A glutamate on a strand of the target, the HicB-like antitoxin domain protein from bacteria, stood out at this site: in the starting model, the CDR2 loop of a nanobody binder surrounded it with hydrogen bonds and a salt bridge. All structures and shifts in binding described here were computed, and none was measured.

Target sequence: MRYKIVFEWDEGDGGFTVTVPALPGCITEGDTIEEALVNAKEAIRGYLKALEIQGKPIPQSDAIPFEKQELVINI

Starting nanobody: QVQLVESGGGLVQAGGSLRLSCAASGSIDSIINTGWYRQAPGKERELVAAISGQGRSTYYADSVKGRFTISRDNAKNTVYLQMNSLKPEDTAVYYCAALLRGSDYLYWGQGTQVTVSS

Computed backbone of the complex, before any changes:
């Protein structure tokens, strides 16, 4: 199972927030990208187990190749 | 291991407000995120709001956006759900749940009943 993740820098506290577009409410953070990635993998696993408790289907994988990763740019 | 204790539920009239608390103890430094779920009779448990481990990011279900606010008090290791403009449809047992680093499952609180009368 592969899910797209979105990293954003938090200018307030200095660190990364992570959201998972296919899994609404699957959120986490980390002080470094490496920490945020580890936390994101675990957040996805926990979220999918919570879907089982809710009786909801597991969303299909939506990951794309890394070279086509979407980025948010503020101008 | 973490223990979660919810409090703050009760009976309230429509349009009223309640604040739920989820006090955490144990391995609290390992918490990746905390969520509030609710389950009405005969319905599936649903995620209402979530907050990341240190509070940098929040999520709200569409049904509660603008009415509910999730927040965290780091000194008390407590996550709050402020519920305003309550509707009868918000009647449910509310559960907090925490996801811990290295765990294969969520830790759940016991739940607190919220009843909104018309």
């Amino acid at each position: 199972m592969r899910y797209k993740i979105v990293f954003e820098w938090d200018e307030g506290d200095g660190g990364f927030t992570v959201t998972v577009p296919a899994l609404p409410g699957c959120i986490t953070e980390g002080d470094t990208i490496e920490e945020a990635l580890v936390n994101a993998k675990e957040a996805i696993r926990g979220y999918l187990k919570a879907l089982e408790i809710q009786g909801k289907p597991i969303p299909q994988s939506d990951a794309i190749p890394f070279e086509k990763q979407e980025l948010v740019i503020n101008i | 291991q973490v223990q979660l204790v919810e409090s703050g539920g009760g009976l309230v009239q429509a349009g009223g407000s309640l604040r739920l608390s989820c006090a955490a103890s144990g391995s609290i430094d390992s918490i990746i995120n905390t969520g509030w779920y609710r389950q009405a009779p005969g319905k599936e448990r649903e995620l209402v709001a979530a907050i990341s481990g240190q509070g940098r990011s929040t999520y709200y279900a569409d049904s509660v956006k603008g009415r509910f606010t999730i927040s965290r008090d780091n000194a008390k290791n407590t996550v709050y759900l402020q519920m305003n403009s309550l509707k009868p449809e918000d009647t449910a047992v509310y559960y907090c749940a925490a996801l811990l680093r290295g765990s294969d499952y969520l830790y759940w609180g016991q739940g607190t009943q919220v009843t909104v009368s018309s």

Numbering is sequential along each chain, not by an antibody scheme. Changed residues are always the binder's, and their contact partners the target's. Each variant was compared with the reference, the best design up to that point.

The first variant combined S57I, Y59M and L99I. In CDR2, Ser57 had touched Thr17, and Tyr59 had covered Pro24, Gly25 and Ile27; in CDR3, Leu99 had rested on helix residues Ala43 and Gly46. Computed binding went up sharply, and this became the reference. Ile57 added Ile27, Met59 gave it up, and Ile99 kept the leucine's partners. The binder's CDR1 also gained backbone-directed hydrogen bonds to target Gly25 and Thr28. A closer overall fit seemed likely, but this comparison could not separate the changes.

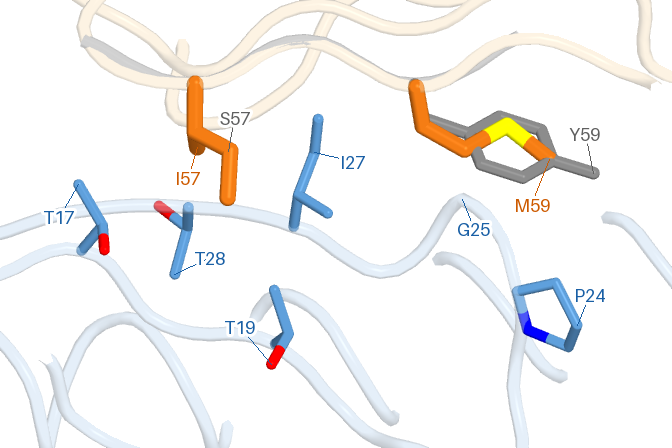
Y59M and S57I near target Thr17, Pro24, Gly25 and Ile27, with old side chains gray, new ones orange and target residues blue. Each close-up shows one of several predicted models, with close polar atoms joined by dashes; the text follows the consensus of the predictions, so the two can differ.

I32S replaced a CDR1 isoleucine that packed against Asn39, Glu42 and Ala43 and hydrogen-bonded through its backbone to Thr28. The variant underperformed badly in silico. Ser32 held no stable contact, probably because it was too small and polar to fill the space against the helix.

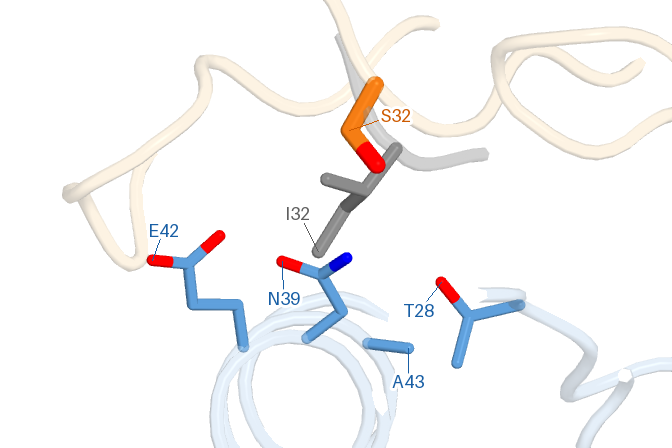
I32S beside target Thr28, Asn39, Glu42 and Ala43.

S52A removed a CDR2 hydroxyl from a residue that lay against Thr28 and hydrogen-bonded to Glu29, the central glutamate. The modelled interaction became much weaker. Ala52 still touched both residues but could not form the bond, suggesting that the carboxylate needed a donor here.

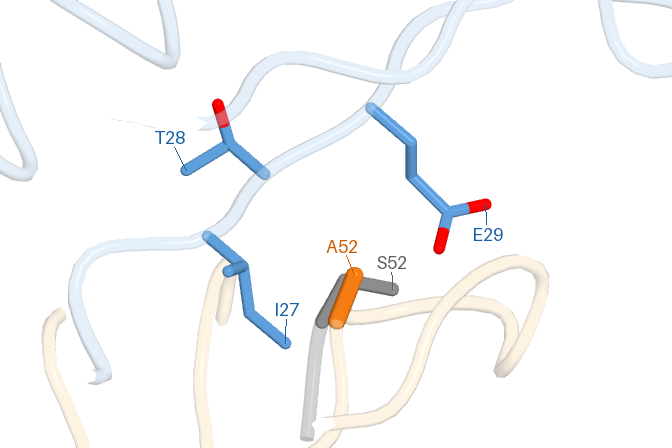
S52A next to target Ile27, Thr28 and Glu29.

I32V shortened by one carbon the isoleucine lying against Asn39, Glu42 and Ala43. This variant was superior by the score and became the reference. Val32 kept Asn39, Ala43 and the backbone bond to Thr28, while the binder's Arg101 now packed against Glu42 in its place and Tyr105 reached target Arg45. Valine apparently supplied the nonpolar bulk that serine lacked while leaving CDR3 room to settle.

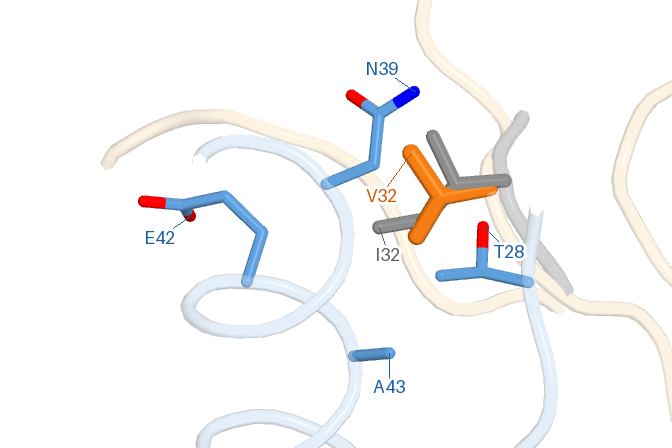
I32V among target Thr28, Asn39, Glu42 and Ala43.

I51H, G53S and Q54H were introduced together in CDR2. Ile51 had only grazed Ile27, and Gly53 Glu29, whereas Gln54 lay against Glu29 and bonded to it through the backbone. Computed binding dropped steeply. His54 added a hydrogen bond to Glu29 and the other two stayed marginal, but the binder's Val32 lost Ala43 and its bond to Thr28. The reshaped loop may have displaced neighbouring CDR1.

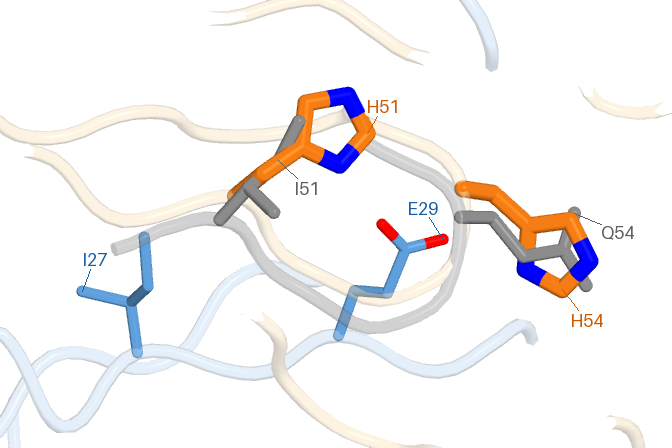
Q54H and I51H with target Ile27 and Glu29.

Another CDR2 variant carried S52D, R56N and T58L. Ser52 had hydrogen-bonded to Glu29, Arg56 had formed salt bridges with Glu29 and Asp31, and Thr58 had scarcely met Ile27. It was far inferior by the score, and no reliable binding mode emerged. Adding a negative charge and removing a positive one beside an acidic patch was a plausible cause, though neither was tested alone.

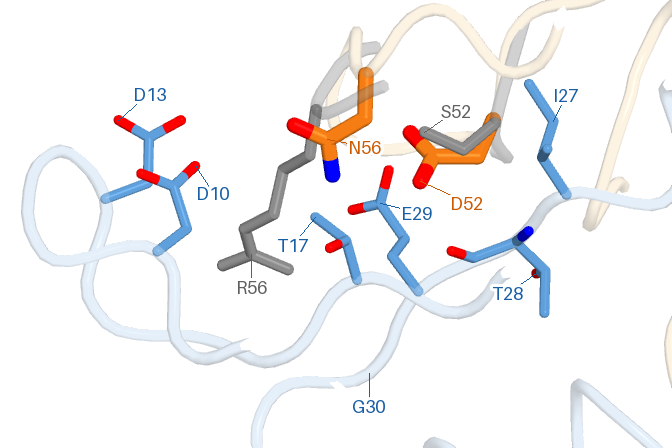
R56N and S52D, overlaid on the earlier design's pose, near target Asp10, Asp13, Thr17 and Glu29.

V32L, G55W and R101K spanned all three CDRs. Val32 had touched Asn39 and Ala43, the Gly55 backbone had bonded to Glu29, and Arg101 had hydrogen-bonded to Asn39 while lying on Glu42. The variant was expected to be a much weaker binder. Leu32 reached Glu42, but Trp55 and Lys101 each lost their predecessor's hydrogen bond. Crowding and the lost bonds could both have contributed.

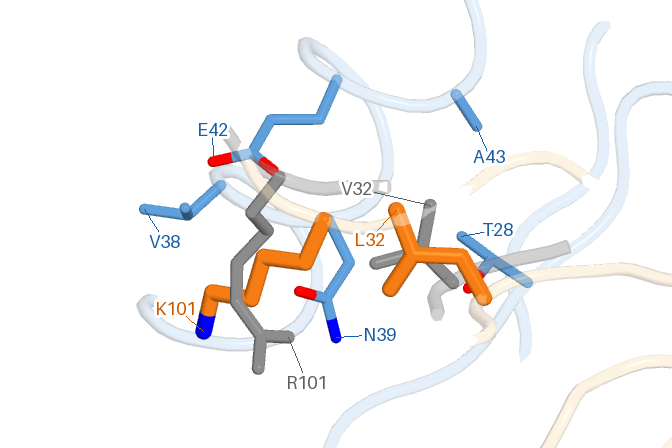
V32L and R101K facing target Thr28, Asn39, Glu42 and Ala43.

V32S, G55L and R56S altered the valine against the helix, the glycine bonded to Glu29, and the arginine paired with Glu29 and Asp31. The modelled interaction weakened greatly, leaving the binder's placement uncertain. Serine at 32 had already fared poorly alone, and losing the salt bridges may have compounded that.

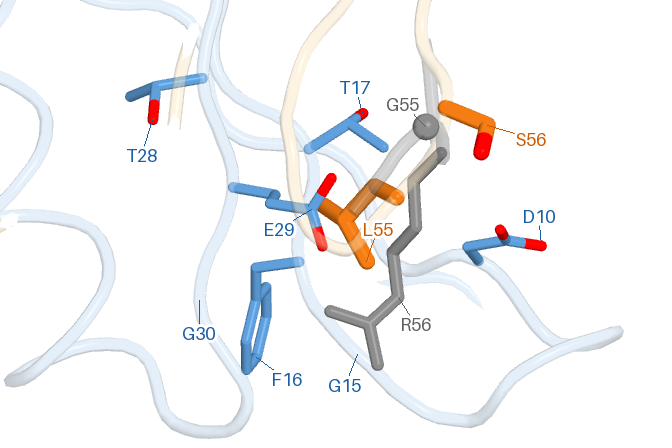
R56S and G55L, superposed on the earlier design's pose, near target Asp10, Thr17 and Glu29.

R101I put a nonpolar side chain in place of the CDR3 arginine that contacted Asn39 and Glu42. Computed binding went down. Ile101 retained the packing on Glu42 but not the hydrogen bond to Asn39, so this polar, acidic stretch of helix seemed to prefer a charged donor.

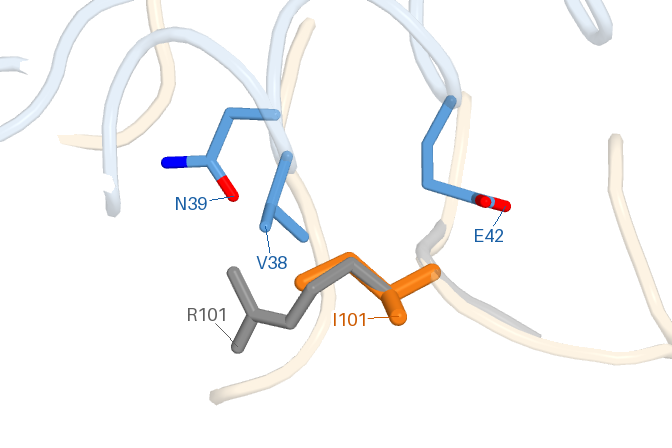
R101I against target Val38, Asn39 and Glu42.

I99L restored the starting leucine where Ile99 now sat on Ala43, Gly46 and Tyr47. It underperformed by a wide margin in silico, and the complex could not be modelled with confidence. As the two residues are isomers, shape probably mattered: isoleucine branches nearer the backbone and may better fit the shallow surface left by alanine and glycine. This implicated L99I in the first variant's gain.

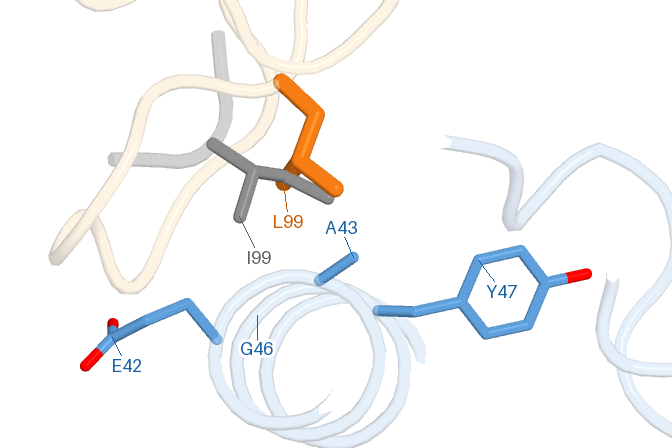
I99L over target Ala43, Gly46 and Tyr47.

I57H, I99H and Y105W introduced rings at two isoleucines and enlarged a third side chain. Ile57 had touched Thr17 and Ile27; Ile99 had touched Ala43, Gly46 and Tyr47; and Tyr105 had lain along Arg45, Gly46 and Lys49. The result was heavily inferior by the score, without a dependable pose. A polar ring at the shape-sensitive position 99 was one suspect among the three.

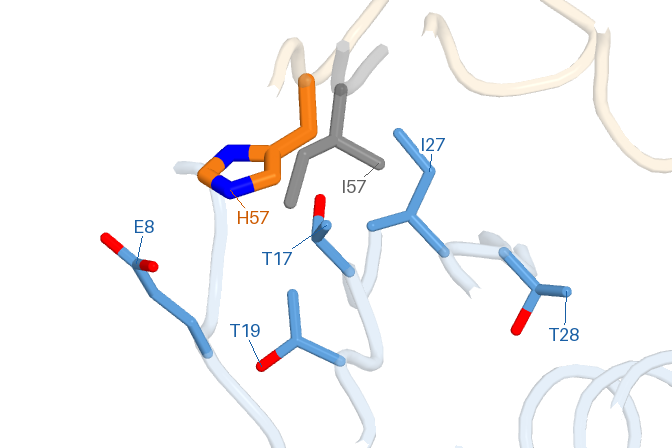
I57H near target Thr17, Thr19 and Ile27.

T58V swapped a hydroxyl for a methyl on a CDR2 residue that only brushed Ile27. Computed binding was essentially unchanged, and the reference was retained. Val58 remained equally peripheral, which probably explained the indifference.

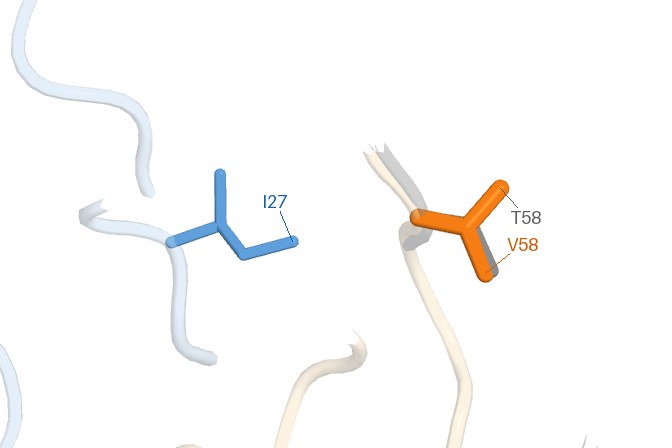
T58V beside target Ile27.

N33R lengthened a CDR1 asparagine that hydrogen-bonded to the backbone of both Gly25 and Ile27. The variant was expected to be a weaker binder. Arg33 kept the bond to Gly25 but merely packed on Ile27, suggesting that the short amide better matched the spacing of these backbone groups.

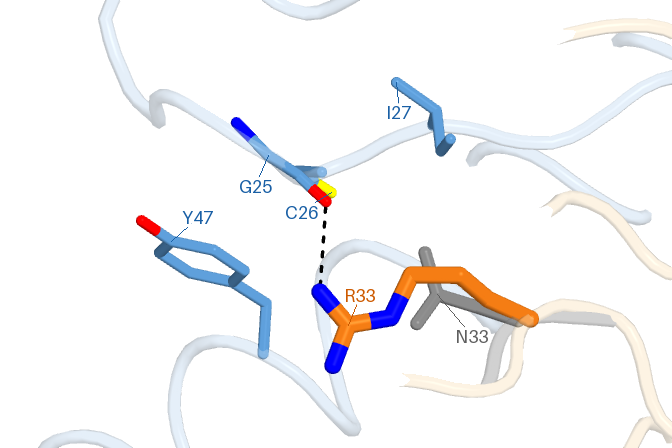
N33R alongside target Gly25, Cys26 and Ile27.

I57S and M59Y restored two starting residues, together with Y105F. Ile57 had contacted Thr17 and Ile27, Met59 had covered Pro24 and Gly25, and Tyr105 had rested on Arg45, Gly46 and Lys49. The variant performed about equally in silico and was not adopted. Ser57 lost Ile27, while Tyr59 and Phe105 kept their predecessors' partners. Unless the effects cancelled, the earlier changes at 57 and 59 and the hydroxyl at 105 contributed little.

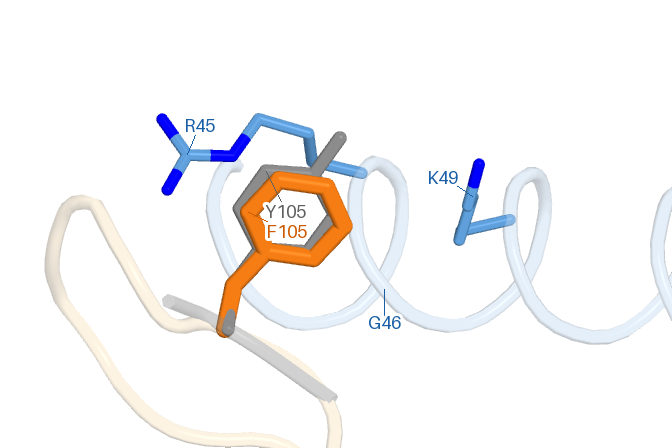
Y105F along target Arg45, Gly46 and Lys49.

M59Y alone replaced the methionine over Pro24 and Gly25. The modelled interaction stayed about as strong, and methionine was kept. Tyr59 added Ile27, while the binder's Asn33 lost its bond to Gly25. Either side chain seemed able to cover this target loop.

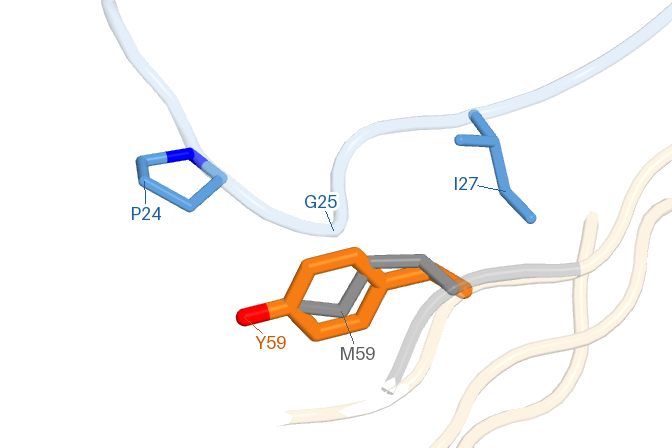
M59Y over target Pro24, Gly25 and Ile27.

N33F placed an aromatic ring where asparagine bonded to the Gly25 and Ile27 backbone. Computed binding fell substantially. Phe33 packed on Ile27 but made neither bond. Losing both cost more than losing one with arginine, consistent with a need for hydrogen bonding here, although bulk may also have counted.

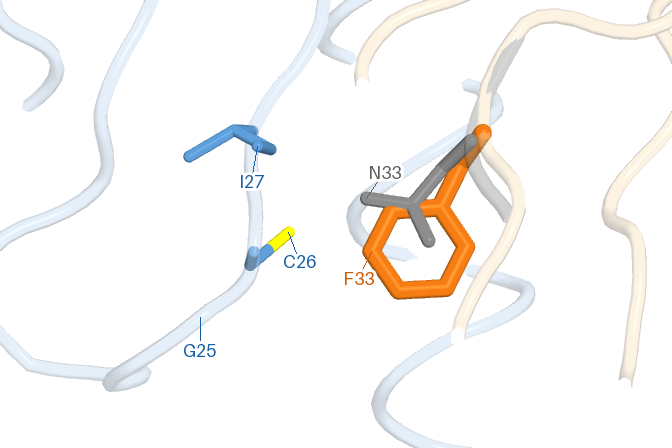
N33F next to target Gly25, Cys26 and Ile27.

The best design overall carried I32V, S57I, Y59M and L99I. It was expected to be a much stronger binder than the starting nanobody, and its interface was modelled with confidence.

Final sequence: QVQLVESGGGLVQAGGSLRLSCAASGSIDSIVNTGWYRQAPGKERELVAAISGQGRITMYADSVKGRFTISRDNAKNTVYLQMNSLKPEDTAVYYCAAILRGSDYLYWGQGTQVTVSS

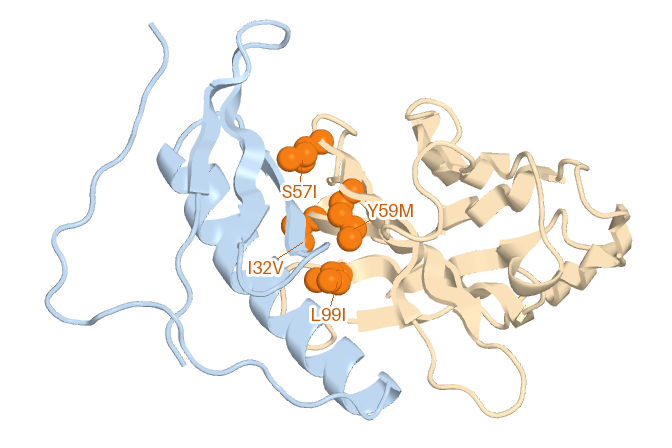
The final complex, with the target pale blue, the binder pale orange and side chains that differ from the start as orange spheres.

Against this target, the predictions favored polar groups along the strand and compact, branched side chains against the helix. On the strand, they favored the binder's Ser52 as a donor to Glu29 and Asn33 as a partner for the Gly25 and Ile27 backbone; Gly55 and Arg56 also engaged Glu29, though they were changed only in combinations. On the helix, they favored Val32 against Asn39 and Ala43, Ile99 over Ala43, Gly46 and Tyr47, and Arg101 bonding to Asn39. Positions 57, 58, 59 and 105 tolerated some substitution. The predictions argued against serine at 32, leucine at 99, removal of hydrogen-bonding groups at 33, 52 or 101, and, less directly, negative charge or added bulk around the target's Glu29.